The binder covers a mostly helical surface of a DIP1984 family protein, where the target's N-terminal and C-terminal helices run side by side and present a mix of hydrophobic, polar and charged side chains. The binder itself is a helical miniprotein of 64 residues.

Target sequence: MKLAEALAVRSDAQKRLEQLKARAIGCARYQEGEPPTEDPAELHREALAVIDEIERLVRRINRTNAATELEPGLTITDAIARRDALSAKHRLAGGLADAAAGRSSDEYGWGRQLRSELRYVTDLPVSELRRDADRLAQQYRELDIRLQEANWATELLE

Starting binder: SGPALSDDEKRAIIKEETAPMGFSDKVLENILEFIKKFFGPKLTADETRAALKELMDALRQNNV

Here is the predicted structure of the unmutated complex.
Amino acid sequence: MKLAEALAVRSDAQKRLEQLKARAIGCARYQEGEPPTEDPAELHREALAVIDEIERLVRRINRTNAATELEPGLTITDAIARRDALSAKHRLAGGLADAAAGRSSDEYGWGRQLRSELRYVTDLPVSELRRDADRLAQQYRELDIRLQEANWATELLE
Amino acid sequence: SGPALSDDEKRAIIKEETAPMGFSDKVLENILEFIKKFFGPKLTADETRAALKELMDALRQNNV
Repeated sequence: MKLAEALAVRSDAQKRLEQLKARAIGCARYQEGEPPTEDPAELHREALAVIDEIERLVRRINRTNAATELEPGLTITDAIARRDALSAKHRLAGGLADAAAGRSSDEYGWGRQLRSELRYVTDLPVSELRRDADRLAQQYRELDIRLQEANWATELLE
Repeated sequence: SGPALSDDEKRAIIKEETAPMGFSDKVLENILEFIKKFFGPKLTADETRAALKELMDALRQNNV
């Protein structure tokens, strides 16, 4: 099984679990004389079996991510952390540039009245923040491409 | 909506939709075989694109 296949099977199992939970909760009690068509105890047992399947799959995914290197010294686990950091830095640079330019929603949500005769000013380098955000977005995309390629090329470990 | 595609037609769609990724032919074949196994072999063009999008979105959640 490829790592990508395992991720897709995990996603499907999570959706099945949510369906089983909703069905079991929906028939957990009923009005006297109107029994449900499904047995909530059976749905509960099925949901527990799906949870156990997800656990086994996640353990194999985690072992695979930790053991697979995109390059010497960079595992899939390391690369995921780097991608998430790039995403956070991108959001931060973009959010600061928006706030400095007067596009932040927080400007409209202030809980107190501002003095309208004063202008807003910024000491932040807005153009530089925009360029940084663009560079970070490109680095994110490049790393995500490498991660997706690895997902399809990597065999899932036991 | 529309006729079920051949494997070659599905492969062409997968290659077109994933062109920015620059996947090797081996990776493209792995994607095709999985889509057939997971979503079924009788997909139209629109269904193939939808299956690929759903698959790629799920794969971006490789984190615990």

Every structure here, and every gain, loss or tie, is a computational estimate rather than a measurement. Each variant is built on and compared with the parent sequence, meaning the best design so far. Replacements are always in the binder.

## Variant 1: E54V/N62S

Binder E54 forms a salt bridge with target K15, while binder N62 touches target L7 and I80 and hydrogen-bonds to N65. When it comes to E54V/N62S, predicted binding stays about where it was. V54 only grazes K15 and S62 has no lasting partner, so the original contacts look dispensable.

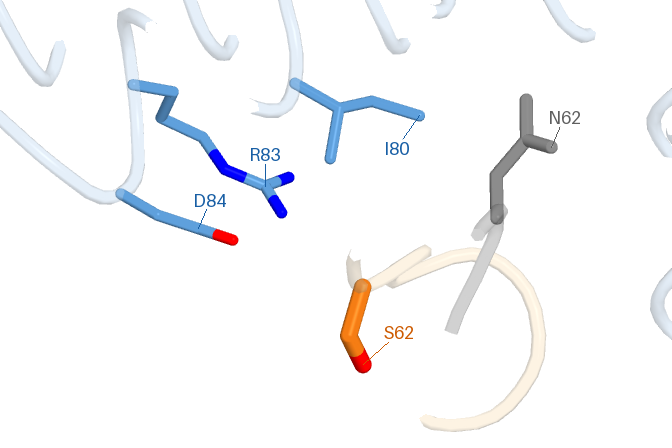
N62S near target I80, R83 and D84, with the old binder overlaid on the new pose (old side chain gray, new one orange, target residues blue). Here and below, any dashes link polar atoms that lie close in one sampled model; the text goes by what most predictions agree on, which may be fewer bonds.

## Variant 2: S24Y/F38Y/E54Y

Binder S24 skims target E149, F38 rests against target D12, and E54 pairs with target K15. With S24Y/F38Y/E54Y, the binder likely ranks alongside the parent sequence. Y24 leans on E149, Y38 and Y54 hydrogen-bond to D12, and Y54 also bonds to K15. These bonds may only repay the cost of displacing water.

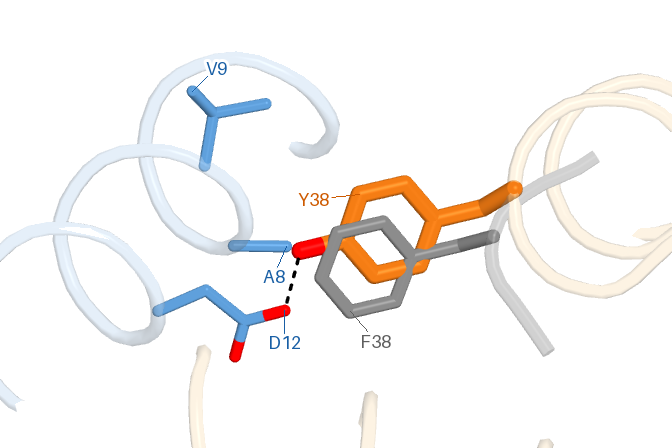
F38Y beside target A8, V9 and D12.

## Variant 3: F34W/E54D/M56F

Binder F34 covers target E5, A8 and W152, E54 reaches target K15, and M56 brushes target Q148. F34W/E54D/M56F is predicted to leave binding essentially unchanged. W34 lies over target A8 and V9, F56 meets Q148, and the shorter D54 loses the salt bridge, so gains and losses may cancel.

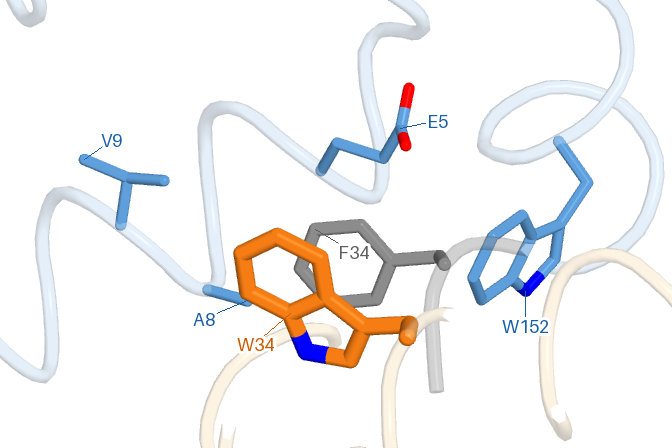
F34W among target E5, A8, V9 and W152.

## Variant 4: I31F/L59F

Binder I31, in helix 2, and L59, in helix 3, both contact target W152, with L59 also reaching A4 and L7. Carrying I31F/L59F, the design is expected to bind more weakly than the parent sequence. It cannot be placed reliably on the target. Two added rings may crowd the space around W152.

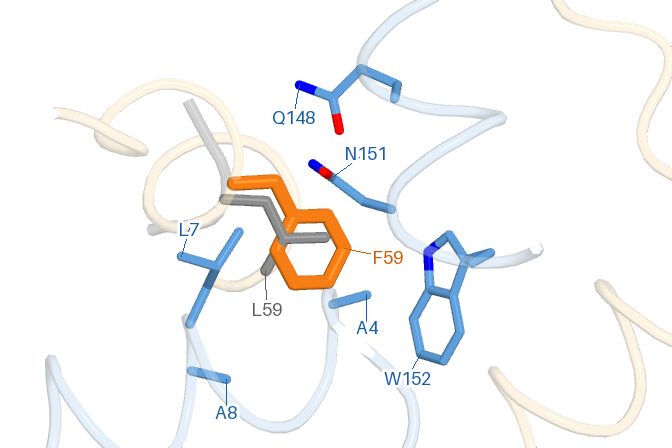
L59F with target A4, L7 and W152.

## Variant 5: N30Y/L55Y/V64L

Binder N30 hydrogen-bonds to the backbone of target W152, L55 sits against that tryptophan, and the terminal V64 skims target R10, V58 and N62. As for N30Y/L55Y/V64L, modelled binding gets worse. The binder's placement is uncertain, so crowding of W152 by the tyrosines is only a guess.

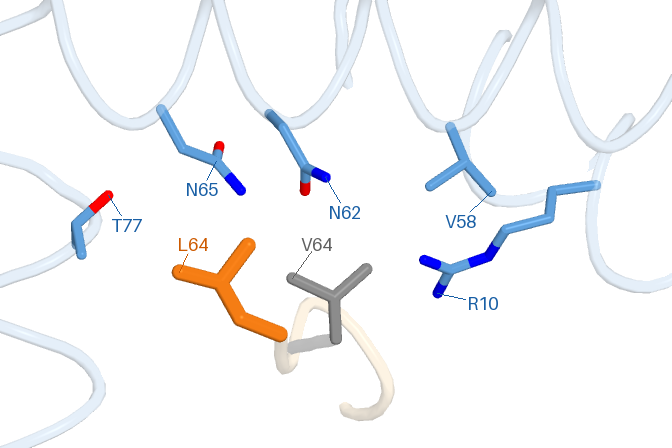
V64L near target R10, V58 and N62.

## Variant 6: F23Y/I31R/N62T

Binder F23 lies on target Q148, I31 on W152, and binder N62 against target L7, N65 and I80. With F23Y/I31R/N62T, the design likely ranks below the parent sequence.

The binder shifts. Y23 hydrogen-bonds to target D144, R31 still meets W152, and T62 keeps only faint contacts. Binder L55 leaves W152 and R60 loses its salt bridge to D144. A charge in the hydrophobic cluster could explain the rearrangement.

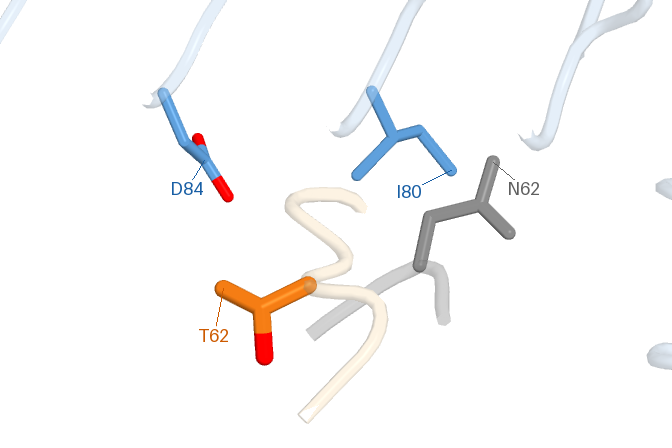
N62T near target I80 and D84, with the old binder overlaid on the new pose.

## Variant 7: F23N/L59Y/N63L

Binder F23 contacts target Q148, L59 sits among target A4, L7 and W152, and N63 touches target I80. The calculations predict that F23N/L59Y/N63L weakens binding. No dependable complex emerges, though removing the ring at 23 and adding one at 59 are both plausible causes.

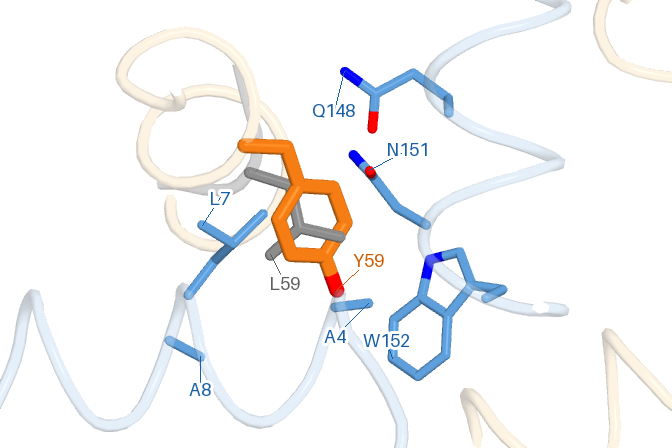
L59Y with target A4, L7 and W152.

## Variant 8: F34A/F38R/L59F

Binder F34 spans target E5, A8 and W152, F38 meets D12, and L59 touches A4, L7 and W152. Carrying F34A/F38R/L59F, the design is a weaker predicted binder than the parent sequence. A34 retains only W152, R38 pairs with D12, and binder E54 loses target K15. F59 keeps the leucine's partners, but every variant with a ring there has fared worse, suggesting limited room.

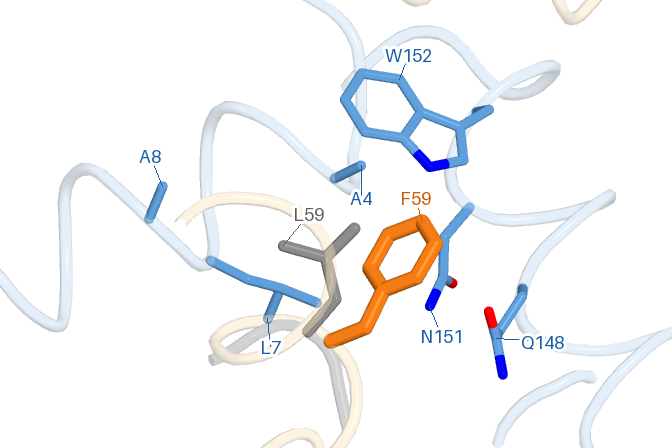
L59F among target A4, L7, Q148 and W152.

## Variant 9: L59A/R60N

Binder L59 lies against target A4, L7 and W152, and neighbouring R60 forms a salt bridge with target D144. When it comes to L59A/R60N, predicted binding gets better, and this becomes the parent sequence. A59 only brushes target L7, Q148 and N151, while N60 hydrogen-bonds to Q148. Less bulk may let the end of helix 3 settle more comfortably, although either replacement could be responsible.

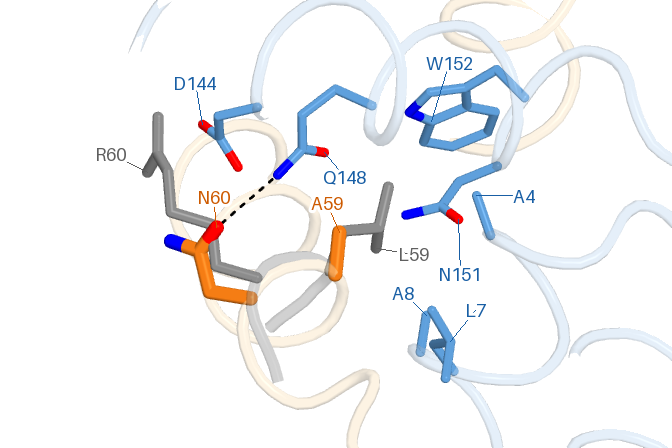
L59A/R60N facing target L7, D144, Q148 and N151.

## Variant 10: S24P/T44S/A59T

Binder S24 grazes target E149, T44 has no regular target partner, and A59 lightly meets target L7, Q148 and N151. With S24P/T44S/A59T, the binder likely ranks above the parent sequence, and all three replacements carry forward.

P24 rests on E149 and may stiffen its loop. T59 contacts target A4 and L7, hydrogen-bonds to Q148, and bonds through its backbone to N151. S44 stays off the interface, making the other two likelier contributors.

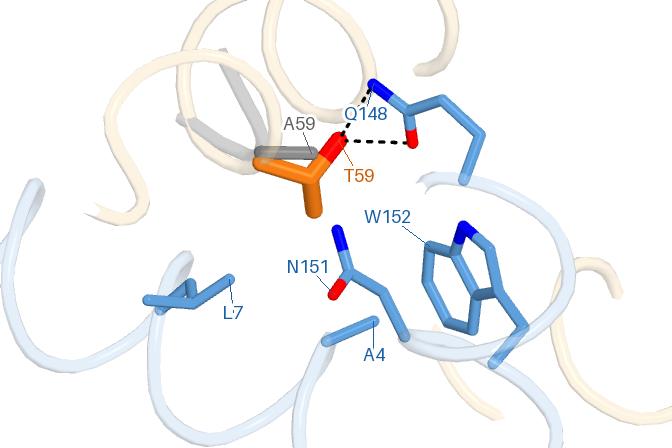
A59T among target A4, L7, Q148 and N151.

## Variant 11: F34V/M56V/N63Y

Binder F34 covers target E5, A8 and W152, M56 now rests on target Q148, and the N63 backbone bonds to target R10. F34V/M56V/N63Y is computed to weaken binding. V34 touches target K2, E5 and W152, but V56 and Y63 make only glancing contact, and binder T59 loses its hydrogen bonds. Valine's poor helix propensity may contribute at both 34 and 56.

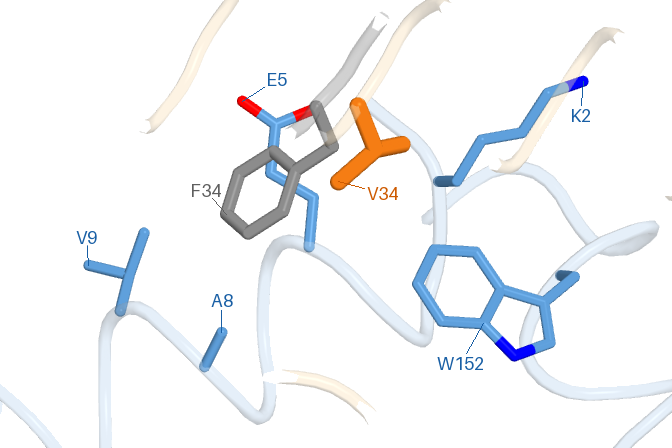
F34V beside target K2, E5 and W152.

## Variant 12: F23K/F34R/V64Q

Binder F23 lies across target Q148 and E149, F34 across E5, A8 and W152, and V64 against target N62. Carrying F23K/F34R/V64Q, the design is expected to bind far more weakly than the parent sequence. Its position on the target is unresolved. Even with acidic partners nearby, flexible cations may be poor substitutes for the rings' nonpolar surface.

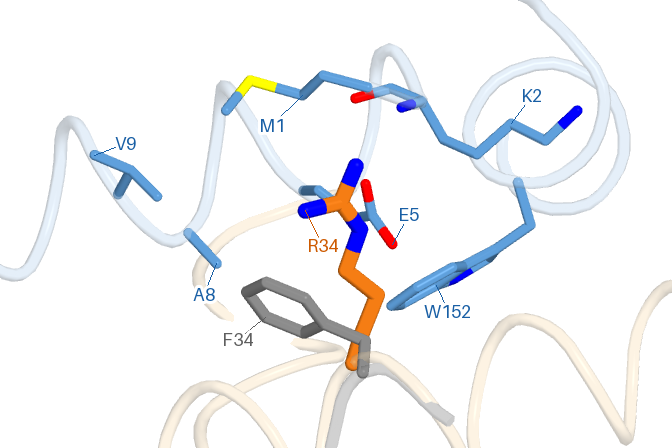
F34R near target E5, A8 and W152, with the variant overlaid on the earlier design's pose.

## Variant 13: M21V/E54P

Binder M21, in helix 1, touches target I145, and E54 pairs with target K15. As for M21V/E54P, predicted binding gets much worse. V21 still reaches I145, but P54 has no lasting partner and binder M56 loses target Q148. Earlier variants gave up the salt bridge without evident cost, so the likelier problem is proline distorting helix 3.

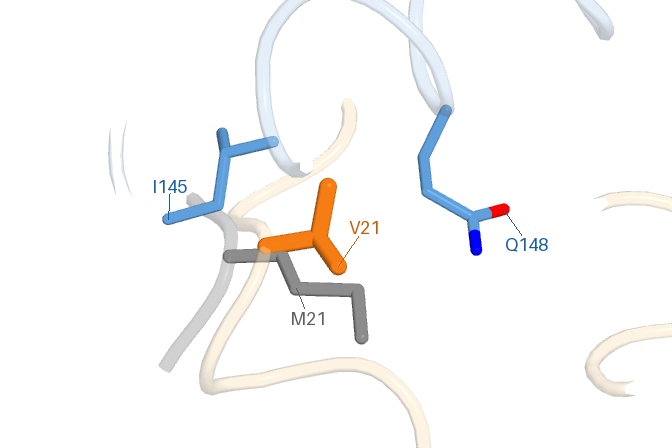
M21V beside target I145 and Q148.

## Variant 14: F34A/T59A/N60Y

Binder F34 covers target E5, A8 and W152. T59 touches target A4 and L7 and bonds to N151, and both T59 and N60 hydrogen-bond to target Q148. With F34A/T59A/N60Y, the binder likely ranks above the parent sequence and takes its place.

Y60 lies along target D144 and Q148 and hydrogen-bonds to D144. A59 keeps A4 and the backbone bond to N151, while A34 keeps E5 and W152. Binder M56 moves onto W152, F38 trades target D12 for E5, and E54 loses target K15. Small side chains may allow this reseating while tyrosine adds both surface and a polar bond, but their shares cannot be separated.

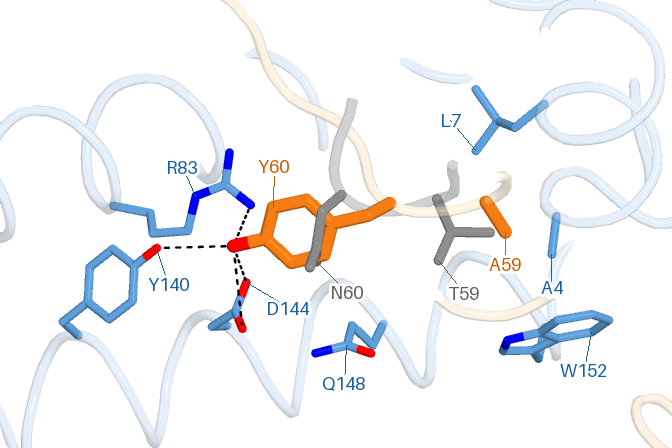
T59A/N60Y facing target A4, D144, Q148 and W152.

## Variant 15: N30D/A59V

Binder N30 touches target K2 and bonds to the W152 backbone, while A59 meets target A4 and N151. The calculations predict that N30D/A59V weakens binding sharply. V59 keeps its partners, but D30 hardly reaches its own, binder Y60 loses its bond to target D144, and binder K26 approaches the like-charged target K2. Aspartate cannot donate a hydrogen bond as asparagine does, which may matter more than size at 59, where threonine was accommodated.

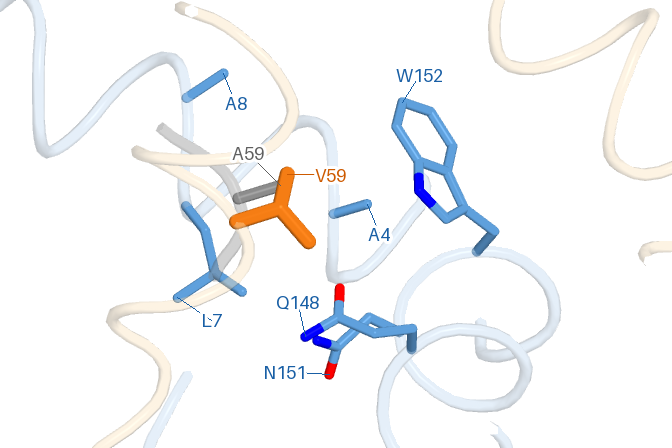
A59V among target A4, N151 and W152.

## Variant 16: F38L/Y60R/N63S

Binder F38 rests on target E5 and V9, Y60 on D144 and Q148, and N63 skims target I80, R83 and D84. Carrying F38L/Y60R/N63S, the design is a weaker predicted binder than the parent sequence. R60 forms a salt bridge with D144, but L38 and S63 make only light contact and binder A59 leaves target A4. Lost aromatic packing may outweigh the charge pairing.

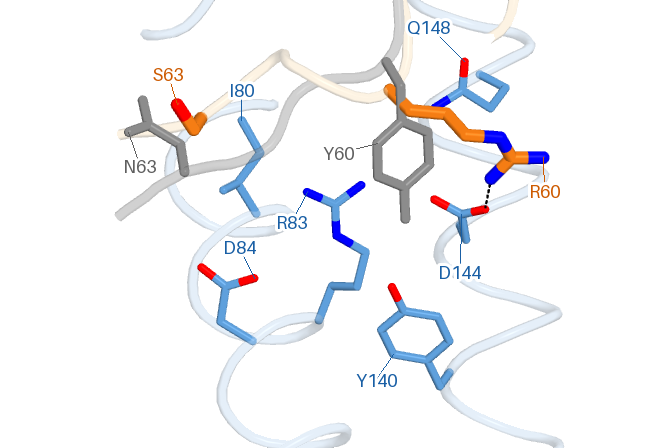
Y60R/N63S near target I80, D144 and Q148.

## Variant 17: N30S/K37R/Q61S

Binder N30 engages target K2 and the W152 backbone, K37 grazes target E5, and Q61 grazes target L7. When it comes to N30S/K37R/Q61S, modelled binding gets worse. S30 preserves the asparagine's contacts, R37 gains a salt bridge with E5, and S61 gives up very little, so the contacts do not explain the decline.

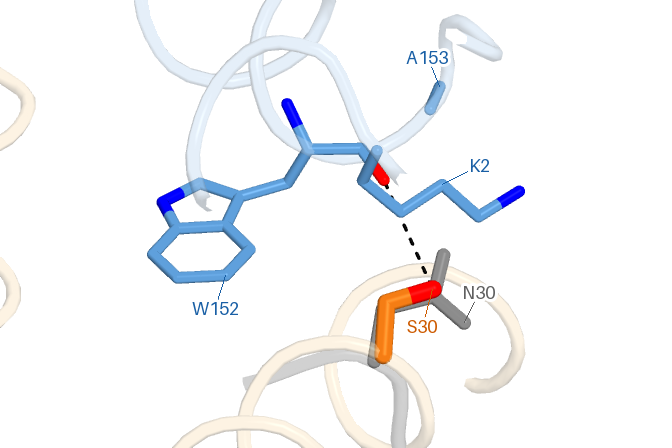
N30S beside target K2, W152 and A153.

## Variant 18: F23A/P24E/M56Q

Binder F23 and P24 together cover target Q148 and E149, and M56 contacts target W152. With F23A/P24E/M56Q, the binder likely ranks far below the parent sequence. A23 scarcely reaches E149, E24 disengages, and Q56 leaves W152. Binder Y60 also loses Q148 and its bond to target D144. Stripping nonpolar surface while placing an acid near E149 plausibly loosens this whole side.

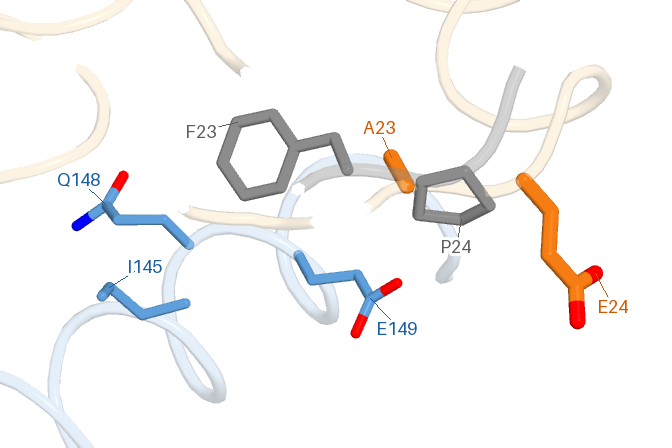
F23A/P24E facing target I145, Q148 and E149.

## Variant 19: P41V/Y60R/N63S

Binder P41 sits in a loop off the interface, Y60 engages target D144 and Q148, and N63 skims target I80, R83 and D84. P41V/Y60R/N63S is predicted to leave binding about unchanged, so the parent sequence stays. V41 finds no partner, and R60 and S63 touch the target only lightly. Variant 16 shares Y60R/N63S, which points to F38L as the liability there, unless P41V compensates here.

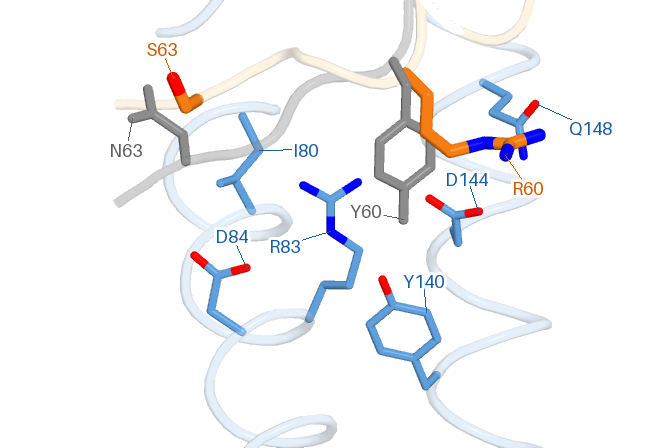
Y60R/N63S near target I80, R83, D144 and Q148.

## What the target wants from a binder

The best design overall is variant 14, predicted to bind far better than the start. Its net replacements are S24P/F34A/T44S/L59A/R60Y.

Final binder: SGPALSDDEKRAIIKEETAPMGFPDKVLENILEAIKKFFGPKLSADETRAALKELMDAAYQNNV

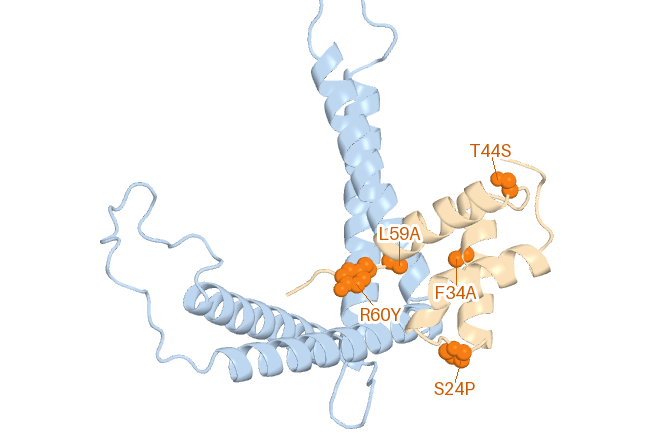
The final complex, with the target pale blue, the binder pale orange, and side chains that differ from the start as orange spheres.

The predictions favor a nonpolar cradle around target W152, formed in the confidently modelled final interface by binder V27, I31, A34, L55 and M56, with N30 hydrogen-bonding to the tryptophan's backbone. Beside it, they favor a small residue at binder 59, alanine or threonine, close to target A4 and N151.

Along the target's C-terminal helix, the preferred arrangement has binder M21, F23 and P24 covering I145, Q148 and E149. Tyrosine at binder 60 suits target D144 and Q148, though arginine can be tolerated. On the N-terminal helix, a ring at binder 38 appears useful against target E5 and V9.

Because replacements came in groups, the warnings are inferences: avoid rings at binder 59, added bulk or charge around target W152, proline within helix 3, and small or charged substitutes for binder F23. Peripheral salt bridges earn little in these predictions compared with a close fit around the tryptophan.